Target, a pyridoxamine 5'-phosphate oxidase N-terminal domain-containing protein from Micromonosporaceae: MTTKRGARRGSPRRHRYRRLPQPDEQRPPDGHLTSRQPLSHEETQVTQPLHAEPLTSRQPGTPWSEAMERLGTADAYWLVTTGADARPHMVPVLAVLVDGTLHFATSGRSSKARNLAINPECVIAANAPSIDVVHGRATKVHRNDRLRDVAHAYAQKYDWHVTARDGALHDADGAPTAGPPPYDAYALTPTSAYGFATSEALSSTRWRRHDECDQ

Starting minibinder: MSYSLRYGDYEVKIEVEKDPDSDLYIVKLIRKFGGEKGPPVVTEFPPMTKSLASALAAVLAELFQAQFEKRFQ

Predicted starting complex, target first:
Amino acid sequence: MTTKRGARRGSPRRHRYRRLPQPDEQRPPDGHLTSRQPLSHEETQVTQPLHAEPLTSRQPGTPWSEAMERLGTADAYWLVTTGADARPHMVPVLAVLVDGTLHFATSGRSSKARNLAINPECVIAANAPSIDVVHGRATKVHRNDRLRDVAHAYAQKYDWHVTARDGALHDADGAPTAGPPPYDAYALTPTSAYGFATSEALSSTRWRRHDECDQ
Amino acid sequence: MSYSLRYGDYEVKIEVEKDPDSDLYIVKLIRKFGGEKGPPVVTEFPPMTKSLASALAAVLAELFQAQFEKRFQ
């Protein structure tokens, strides 16, 4: 009866997306994207290492590869995009790490997909166990071989089984909280990031590209 | 806009200010632990659109609130 709010968190093998972004999170607006996406021409870029810059004098900064590995272990993420007329949208997403790059999938009919088509700049943030905030650009993944890697990662991390074909991810039964299939997958190309320890040390690290100082 | 969270000796403020050098906005995360003395630790995010700054501030507030609740569950 009173299971402590149900699922034991961190139980990916026991939960088939029943604990996907909760309904108590921001509900996606009813965006309609009809559609046919443009031809794929982007290669998934290998994520360039960001330069770690400790913002406190108490500890050295965590190297970028370690920070990304840690971020990849979070159960859920906040995605921040901007809509038309500069309206902010803050929604939960599930994300996976593939070849050092964070990916997330969302219904092609979602407001997230519409926003990213207009402005690919976004923020992904999570708590695992530090609070991590990554600024970057989300670009759609079109190649089926890359989408198969993303699908495999989703199956491993969340027990969510989708099929890559025709430039998208497909699930015959749909995901209850992610909207209807098909799903577009996006790769996040980070431009800067921040990690905040929540311990007494208040340590923090900034990661950024060398060519973006003072940006 | 601002958010202010307090949990025991741990204080977090999140502020959004217009960047004087552009039409963009700066999110500041201001953290303090230990109660009383000494300066807060301030982190400024790079300038971004007003809408993104507002949403980032809200996300940070949600994440810090969740972390505080977890520590006392």
């Amino acid at each position: 009866m009173t299971t402590k709010r149900g699922a034991r968190r961190g139980s990916p093998r026991r939960h088939r997306y029943r604990r996907l972004p909760q309904p108590d999170e921001q509900r996606p607006p009813d965006g309609h994207l009809t559609s046919r996406q443009p031809l794929s021409h982007e290669e998934t870029q290998v994520t360039q290492p960001l330069h770690a810059e400790p913002l406190t004098s108490r500890q050295p900064g965590t190297p970028w590869s370690e920070a990304m590995e840690r971020l990849g272990t979070a159960d859920a993420y906040w995605l921040v995009t901007t809509g038309a007329d500069a309206r902010p949208h803050m929604v939960p997403v599930l994300a996976v790490l593939v070849d050092g790059t964070l990916h997330f999938a969302t219904s092609g009919r979602s407001s997230k997909a519409r926003n990213l088509a207009i402005n690919p700049e976004c923020v992904i943030a999570a708590n695992a166990p530090s609070i991590d905030v990554v600024h970057g650009r989300a670009t759609k993944v079109h190649r089926n071989d890359r989408l198969r890697d993303v699908a495999h990662a989703y199956a491993q991390k969340y027990d969510w089984h989708v099929t890559a074909r025709d430039g998208a991810l497909h699930d015959a039964d749909g995901a209850p909280t992610a909207g209807p299939p098909p799903y577009d997958a996006y790769a996040l190309t980070p431009t800067s990031a921040y990690g905040f320890a929540t311990s007494e040390a208040l340590s923090s690290t900034r990661w950024r590209r060398h060519d973006e100082c003072d940006q | 806009m601002s958010y202010s969270l307090r949990y025991g000796d741990y204080e977090v403020k999140i502020e959004v200010e217009k960047d004087p050098d552009s039409d963009l906005y700066i999110v500041k995360l201001i953290r303090k632990f230990g109660g009383e003395k000494g300066p807060p630790v301030v982190t400024e995010f790079p300038p971004m659109t007003k809408s993104l700054a507002s949403a980032l501030a809200a996300v940070l507030a949600e994440l810090f609130q969740a972390q505080f609740e977890k520590r006392f569950q």

All structures and binding effects described here are computed, not measured.

## Variant 1

p.Leu63Ile/p.Lys70Tyr is predicted to weaken binding greatly. In the binder's helix, Leu63 rests against target Trp78, Ala125, Ala126 and Ile131, while Lys70 has no stable partner. The variant cannot be placed reliably; β-branched isoleucine may suit the helix poorly.

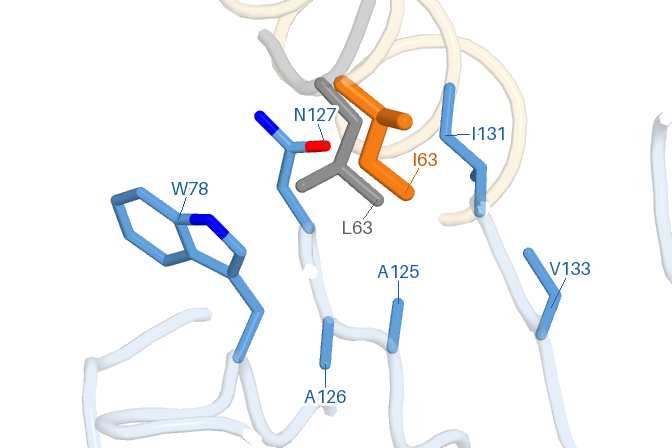
p.Leu63Ile near target Trp78, Ala125 and Ile131, with the old side chain gray, the new one orange and target residues blue. In every panel, a dashed line is a polar contact in that particular model; the text follows the consensus of the predictions, so the two can differ.

## Variant 2

Predicted binding by the p.Phe45Leu/p.Ser51Gln variant surpasses that of the parent sequence. Loop residue 45 keeps target Tyr194 but releases Val133 and Phe196; helix residue 51 keeps Pro88 but loses a hydrogen bond to the Ala86 backbone. Binder Leu60, Phe64 and Gln67 gain contacts, suggesting a better-seated helix. Both mutations are carried forward.

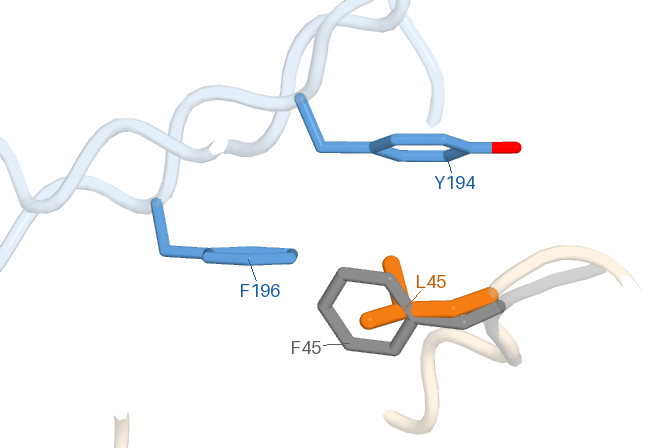
p.Phe45Leu beside target Tyr194 and Phe196, with the old binder superposed on the new pose.

## Variant 3

With p.Phe33Leu/p.Phe64His, the modelled binder appears to bind much less tightly. Strand residue 33 retains target Leu202 but not Glu200. Helix residue 64 loses target Ile131 and Thr198, perhaps because histidine is too polar, and the binder shifts.

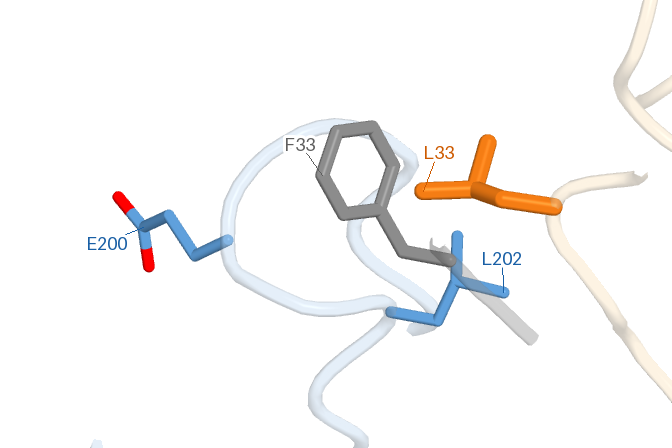
p.Phe33Leu beside target Glu200 and Leu202.

## Variant 4

Judged against the parent sequence, p.Tyr10Phe/p.Val41Asp/p.Arg71Ile confers sharply diminished predicted binding. Binder Tyr10 and Arg71 hydrogen-bond to target Ala197 and Thr198, respectively, which neither replacement side chain can do. Asp41 only grazes target Leu202, where valine made firm contact.

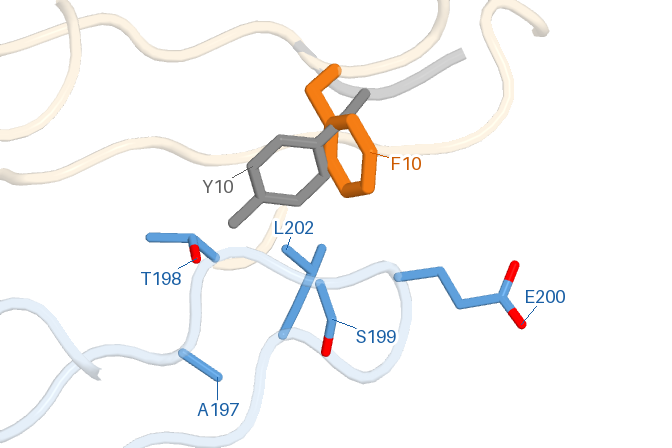
p.Tyr10Phe beside target Ala197, Thr198 and Leu202.

## Variant 5

Following p.Arg31Tyr/p.Leu63His, the binder is expected to bind far less tightly. Strand residue Arg31 lies against target Phe196 and Leu202 and hydrogen-bonds to the Ala197, Leu202 and Ser203 backbone and to Ser204. Plausibly for want of these anchors, the variant docks differently, with Tyr31 at target Pro88 and His63 bonded to Thr82 and His135.

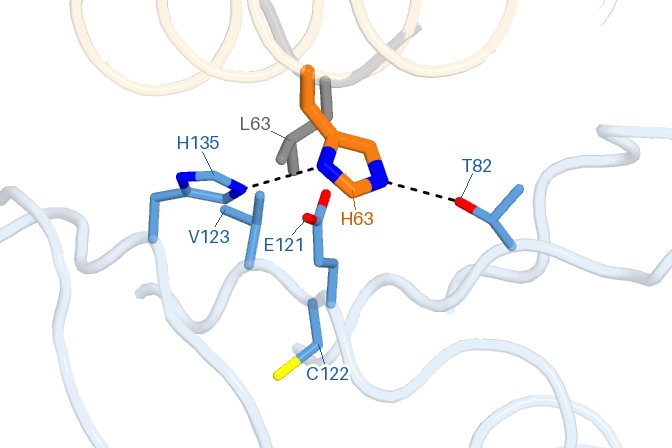
p.Leu63His near target Thr82, Val123 and His135, with the old binder superposed on the new pose.

## Variant 6

p.Thr43Ile/p.Val59Tyr markedly weakens computed binding. Strand residue Thr43 touches target Tyr194 and Phe196 and hydrogen-bonds to Ser204; helix residue Val59 fits against Trp78 and Met90. No dependable complex emerges, possibly because isoleucine lacks the hydroxyl or tyrosine is too bulky.

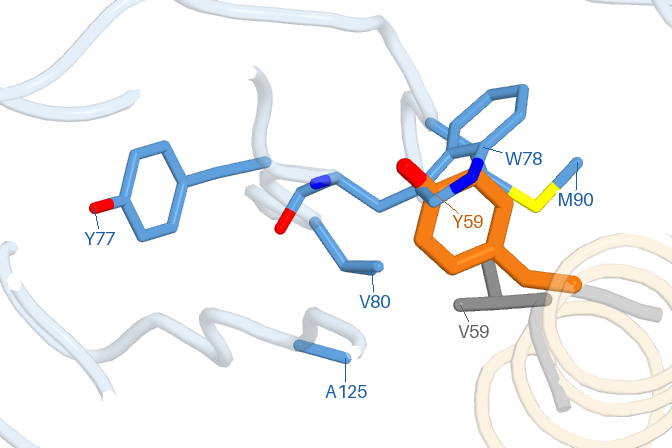
p.Val59Tyr near target Trp78 and Met90, with the variant superposed on the earlier pose.

## Variant 7

Predicted binding by the p.Leu24Asn/p.Phe64Met variant trails far behind that of the parent sequence. Loop residue 24 has no lasting target contact in either form. Met64 trades target Ile131 and Thr198 for Phe196, and the binder moves, separating its Leu63 from Ile131. Hydrophobicity alone may not replace phenylalanine's shape.

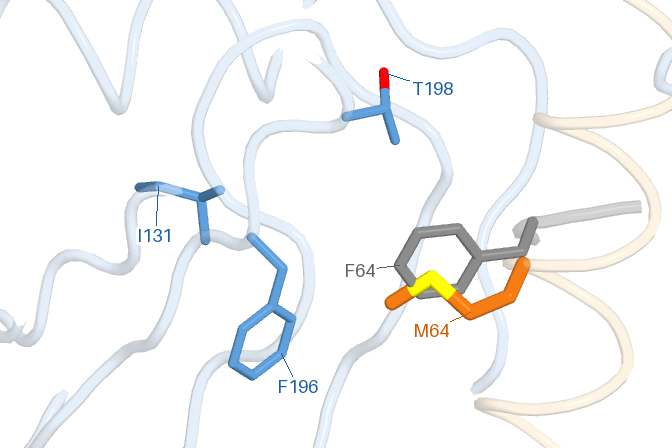
p.Phe64Met among target Ile131, Phe196 and Thr198.

## Variant 8

With p.Glu62Ile/p.Phe64His, the modelled binder appears to bind much less tightly. Helix residue 62 loses its salt bridge to target Arg14 and its contact with Trp78. His64 again finds no stable partner, so both positions disengage.

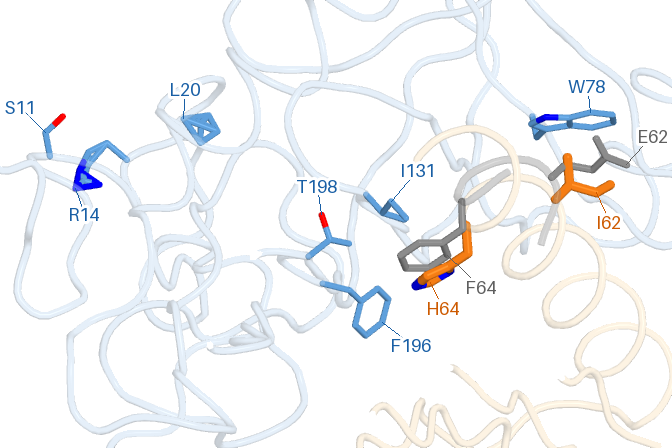
p.Glu62Ile/p.Phe64His near target Arg14, Trp78 and Ile131.

## Variant 9

Relative to the parent sequence, p.Ala61Leu/p.Glu69Leu confers diminished predicted binding. Neither helix position touches the target consistently, before or after. Binder Leu60 loses target Val133 and binder Gln67 loses target Asn127, suggesting an indirect effect.

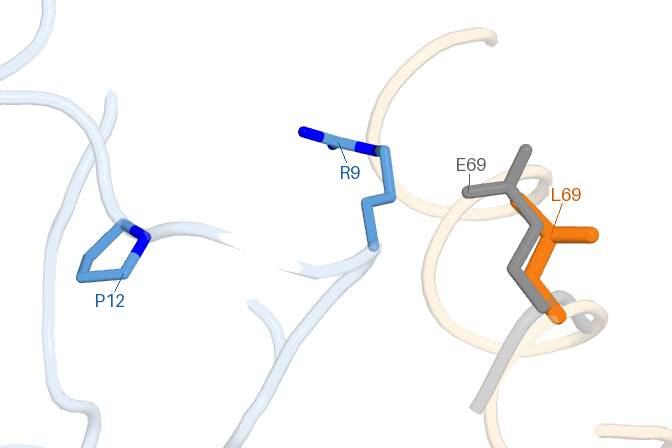
p.Glu69Leu with target Arg9 and Pro12.

## Variant 10

Following p.Leu63Phe/p.Gln65Arg, the binder is expected to bind far less tightly. Phe63 keeps leucine's partners and adds target Asn127, but binder Glu62 parts from target Trp78. Helix residue 65 loses target Arg14, plausibly through repulsion between like charges.

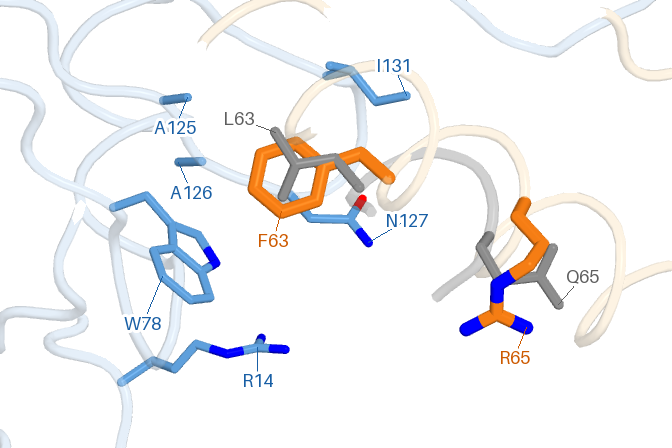
p.Leu63Phe/p.Gln65Arg near target Arg14, Trp78 and Asn127.

## Variant 11

p.Leu29Ile/p.Ala58Gln has essentially no effect on predicted binding. Strand residue 29 still meets target Phe196, and helix residue 58 still meets Met90. Both sites seem to allow some latitude, but the parent sequence is retained.

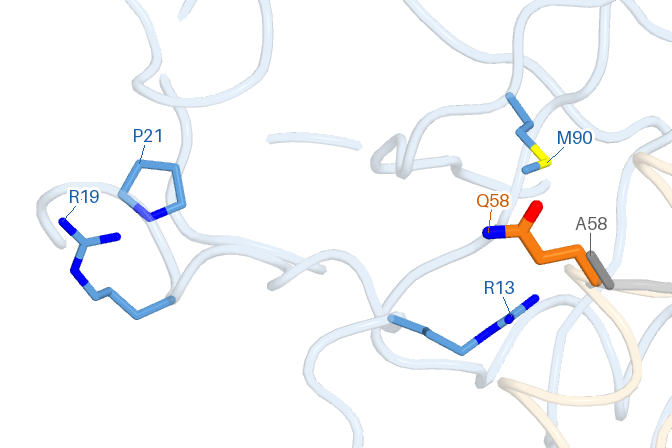
p.Ala58Gln near target Arg19, Pro21 and Met90.

## Variant 12

Computed binding by the p.Ser2Val/p.Gln51Leu/p.Glu62Trp variant trails that of the parent sequence. Strand residue 2 remains outside the interface, and Leu51 adds target Arg87 to its Pro88 contact. Trp62 preserves contact with target Trp78 but cannot form the Arg14 salt bridge, a possible cause of the decline.

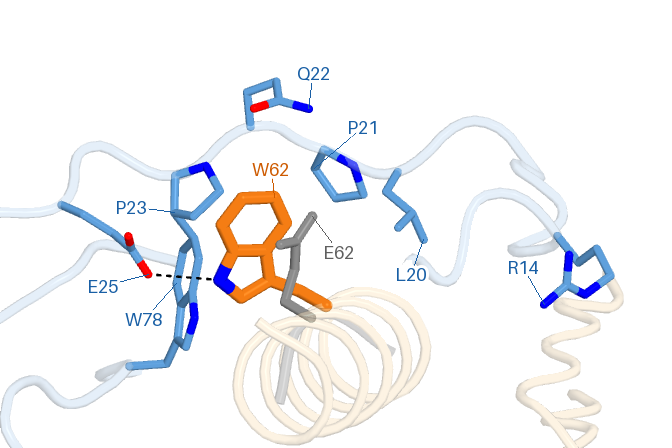
p.Glu62Trp near target Arg14 and Trp78.

## Variant 13

With p.Glu44Asp/p.Ala58Val/p.Leu63Phe, the binder appears in the prediction to bind much less tightly. Strand residue Glu44 only brushes target Tyr194, while Ala58 and Leu63 contact Met90 and the Trp78 patch, respectively. The variant's placement is uncertain; the enlarged helix side chains may crowd this surface.

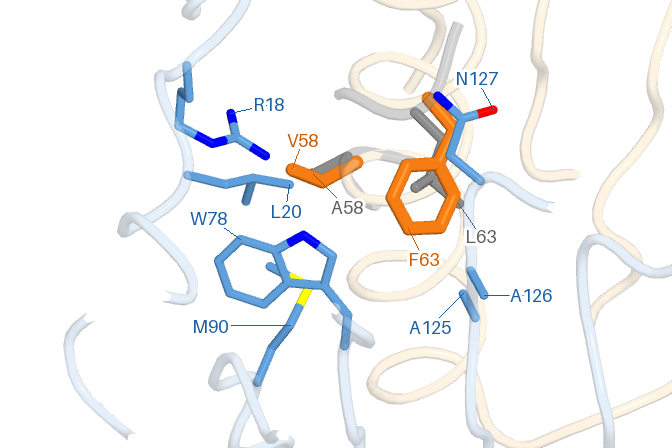
p.Leu63Phe/p.Ala58Val near target Trp78, Met90 and Ala125.

## Variant 14

Compared with the parent sequence, p.Val41Glu/p.Leu60Met/p.Glu62Gln confers greatly diminished predicted binding. Residue 41 moves from target Leu202 to Thr56, while Met60 keeps Val133 and adds Phe196. Neutral Gln62 retains target Trp78 but forfeits the Arg14 salt bridge, again suggesting that the charge helps.

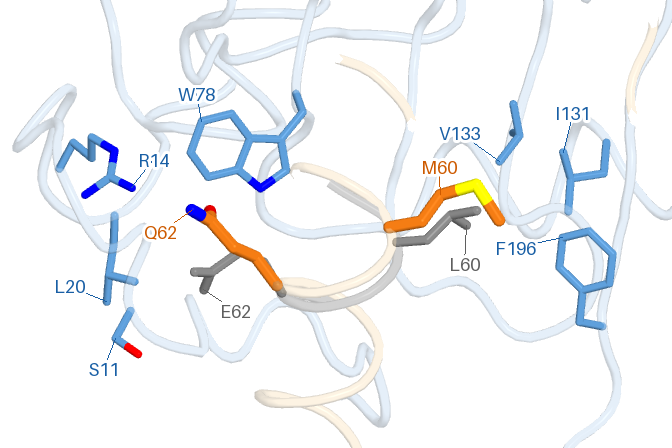
p.Glu62Gln/p.Leu60Met near target Arg14, Trp78, Val133 and Phe196.

## Variant 15

Following p.Thr49Arg/p.Ser54Tyr/p.Leu60Tyr, the binder is expected to bind far less tightly. Of the original residues, only Leu60 consistently touches the target, at Val133. Tyrosine may not fit there, but without a reliable model the cause is unresolved.

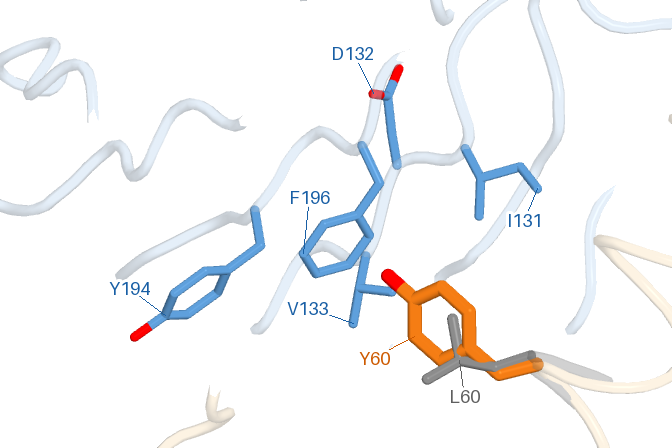
p.Leu60Tyr near target Val133 and Phe196, with the variant superposed on the earlier pose.

## Variant 16

p.Lys37Asp/p.Pro46Glu/p.Ala55Gly greatly improves predicted binding. In a binder loop, Pro46 touched only target Tyr194. Glu46 keeps that contact, reaches Ser192 and forms salt bridges with Arg206 and Arg208. Its backbone, which now has the amide hydrogen that proline lacks, also hydrogen-bonds to Tyr194.

Loop residue 37 stays clear of the target. Gly55 only skims the surface around target Pro88, perhaps letting the helix settle, as binder Gln51 gains target Thr82 and Ala86, and binder Leu52 gains Thr81. Glu46 offers the likeliest explanation, although no variant isolates it. All three mutations are carried forward.

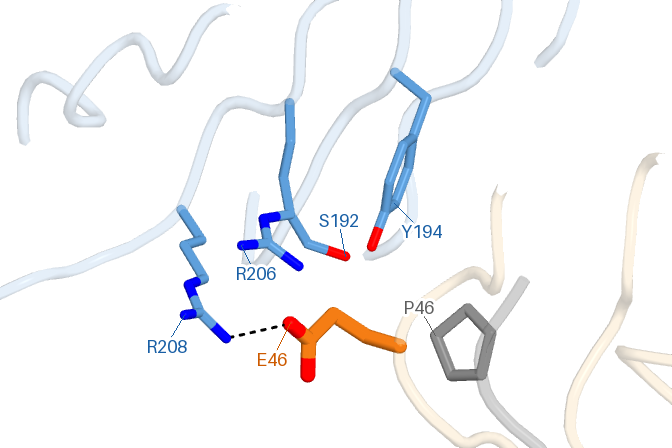
p.Pro46Glu among target Ser192, Tyr194, Arg206 and Arg208.

## Variant 17

Predicted binding by the p.Glu46Asp/p.Leu52Asn/p.Gly55Phe variant falls far below that of the parent sequence. The shorter Asp46 keeps target Tyr194 and Arg206 but misses Ser192 and Arg208. Polar Asn52 abandons leucine's site around target Val80 and Val123. Phe55 presses against target Val80, Pro88 and Met90, and its bulk may drive the accompanying shift of the binder.

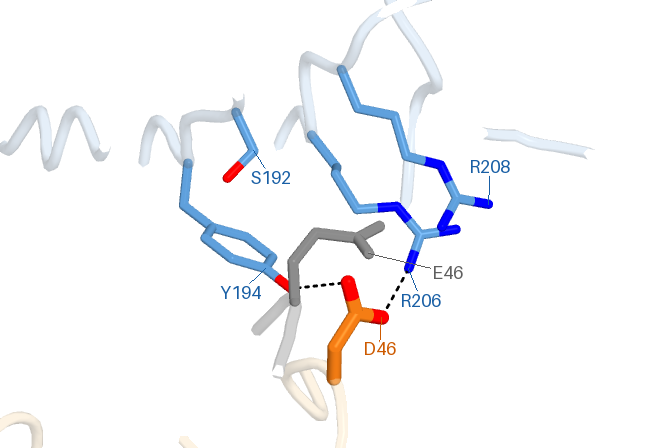
p.Glu46Asp among target Ser192, Tyr194, Arg206 and Arg208.

## Variant 18

With p.Val41Asp/p.Ala58Met, the modelled binder appears to bind about as tightly as the parent sequence. Asp41 maintains contact with target Leu202, although binder Phe33 loses it, and Met58 engages target Met90 more fully than alanine. Aspartate at 41 is thus tolerated in this context. Neither mutation is kept.

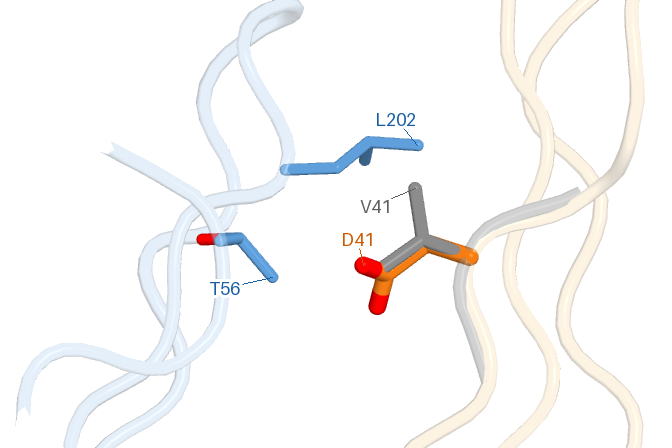
p.Val41Asp beside target Thr56 and Leu202, with the old binder superposed on the new pose.

## Final design and target preferences

The best design is variant 16, which carries p.Lys37Asp/p.Phe45Leu/p.Pro46Glu/p.Ser51Gln/p.Ala55Gly and is predicted to bind far better than the starting design.

Final sequence: MSYSLRYGDYEVKIEVEKDPDSDLYIVKLIRKFGGEDGPPVVTELEPMTKQLASGLAAVLAELFQAQFEKRFQ

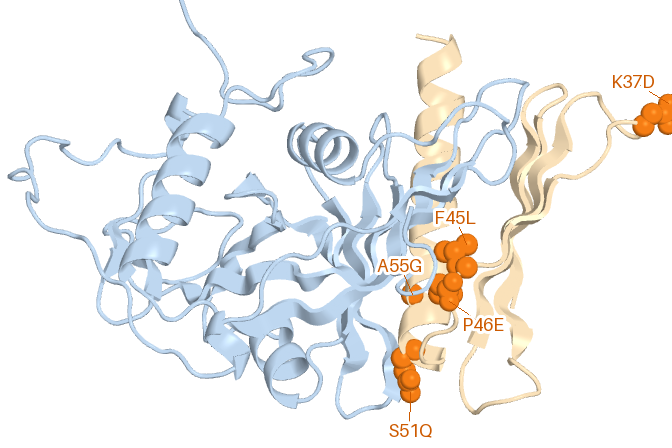
The final complex, with the target pale blue, the binder pale orange and side chains that differ from the start as orange spheres.

Because mutations were made in combination, preferences at single positions are inferences. The predictions favor a binder helix with medium-sized aliphatic residues: Leu52 and Leu56 at target Val123, Val59 at Trp78 and Met90, and Leu63 at Trp78, Ala125 and Ala126. Position 55 appears best kept small, while 58 accepts alanine, glutamine or methionine.

They also favor glutamate at binder position 46, long enough to reach both target Arg206 and Arg208. Binder Leu29, Arg31, Thr43 and Leu45 cover the target's aromatic Tyr194 and Phe196, and Tyr10, Phe33 and Val41 surround Leu202. Hydrogen-bonding side chains suit the target's exposed loops, with binder Arg31 addressing the Ala197, Leu202 and Ser203 backbone, Gln67 addressing Asn127, and Arg71 addressing Thr198.

The predictions disfavor replacing binder Leu63, removing those hydrogen-bonding groups, or placing bulky aromatics at 55, 59 or 60. They also argue against replacing Glu62 or Phe64: although neither is a steady contact in the final model, every variant that altered them in an earlier parent sequence had weaker computed binding.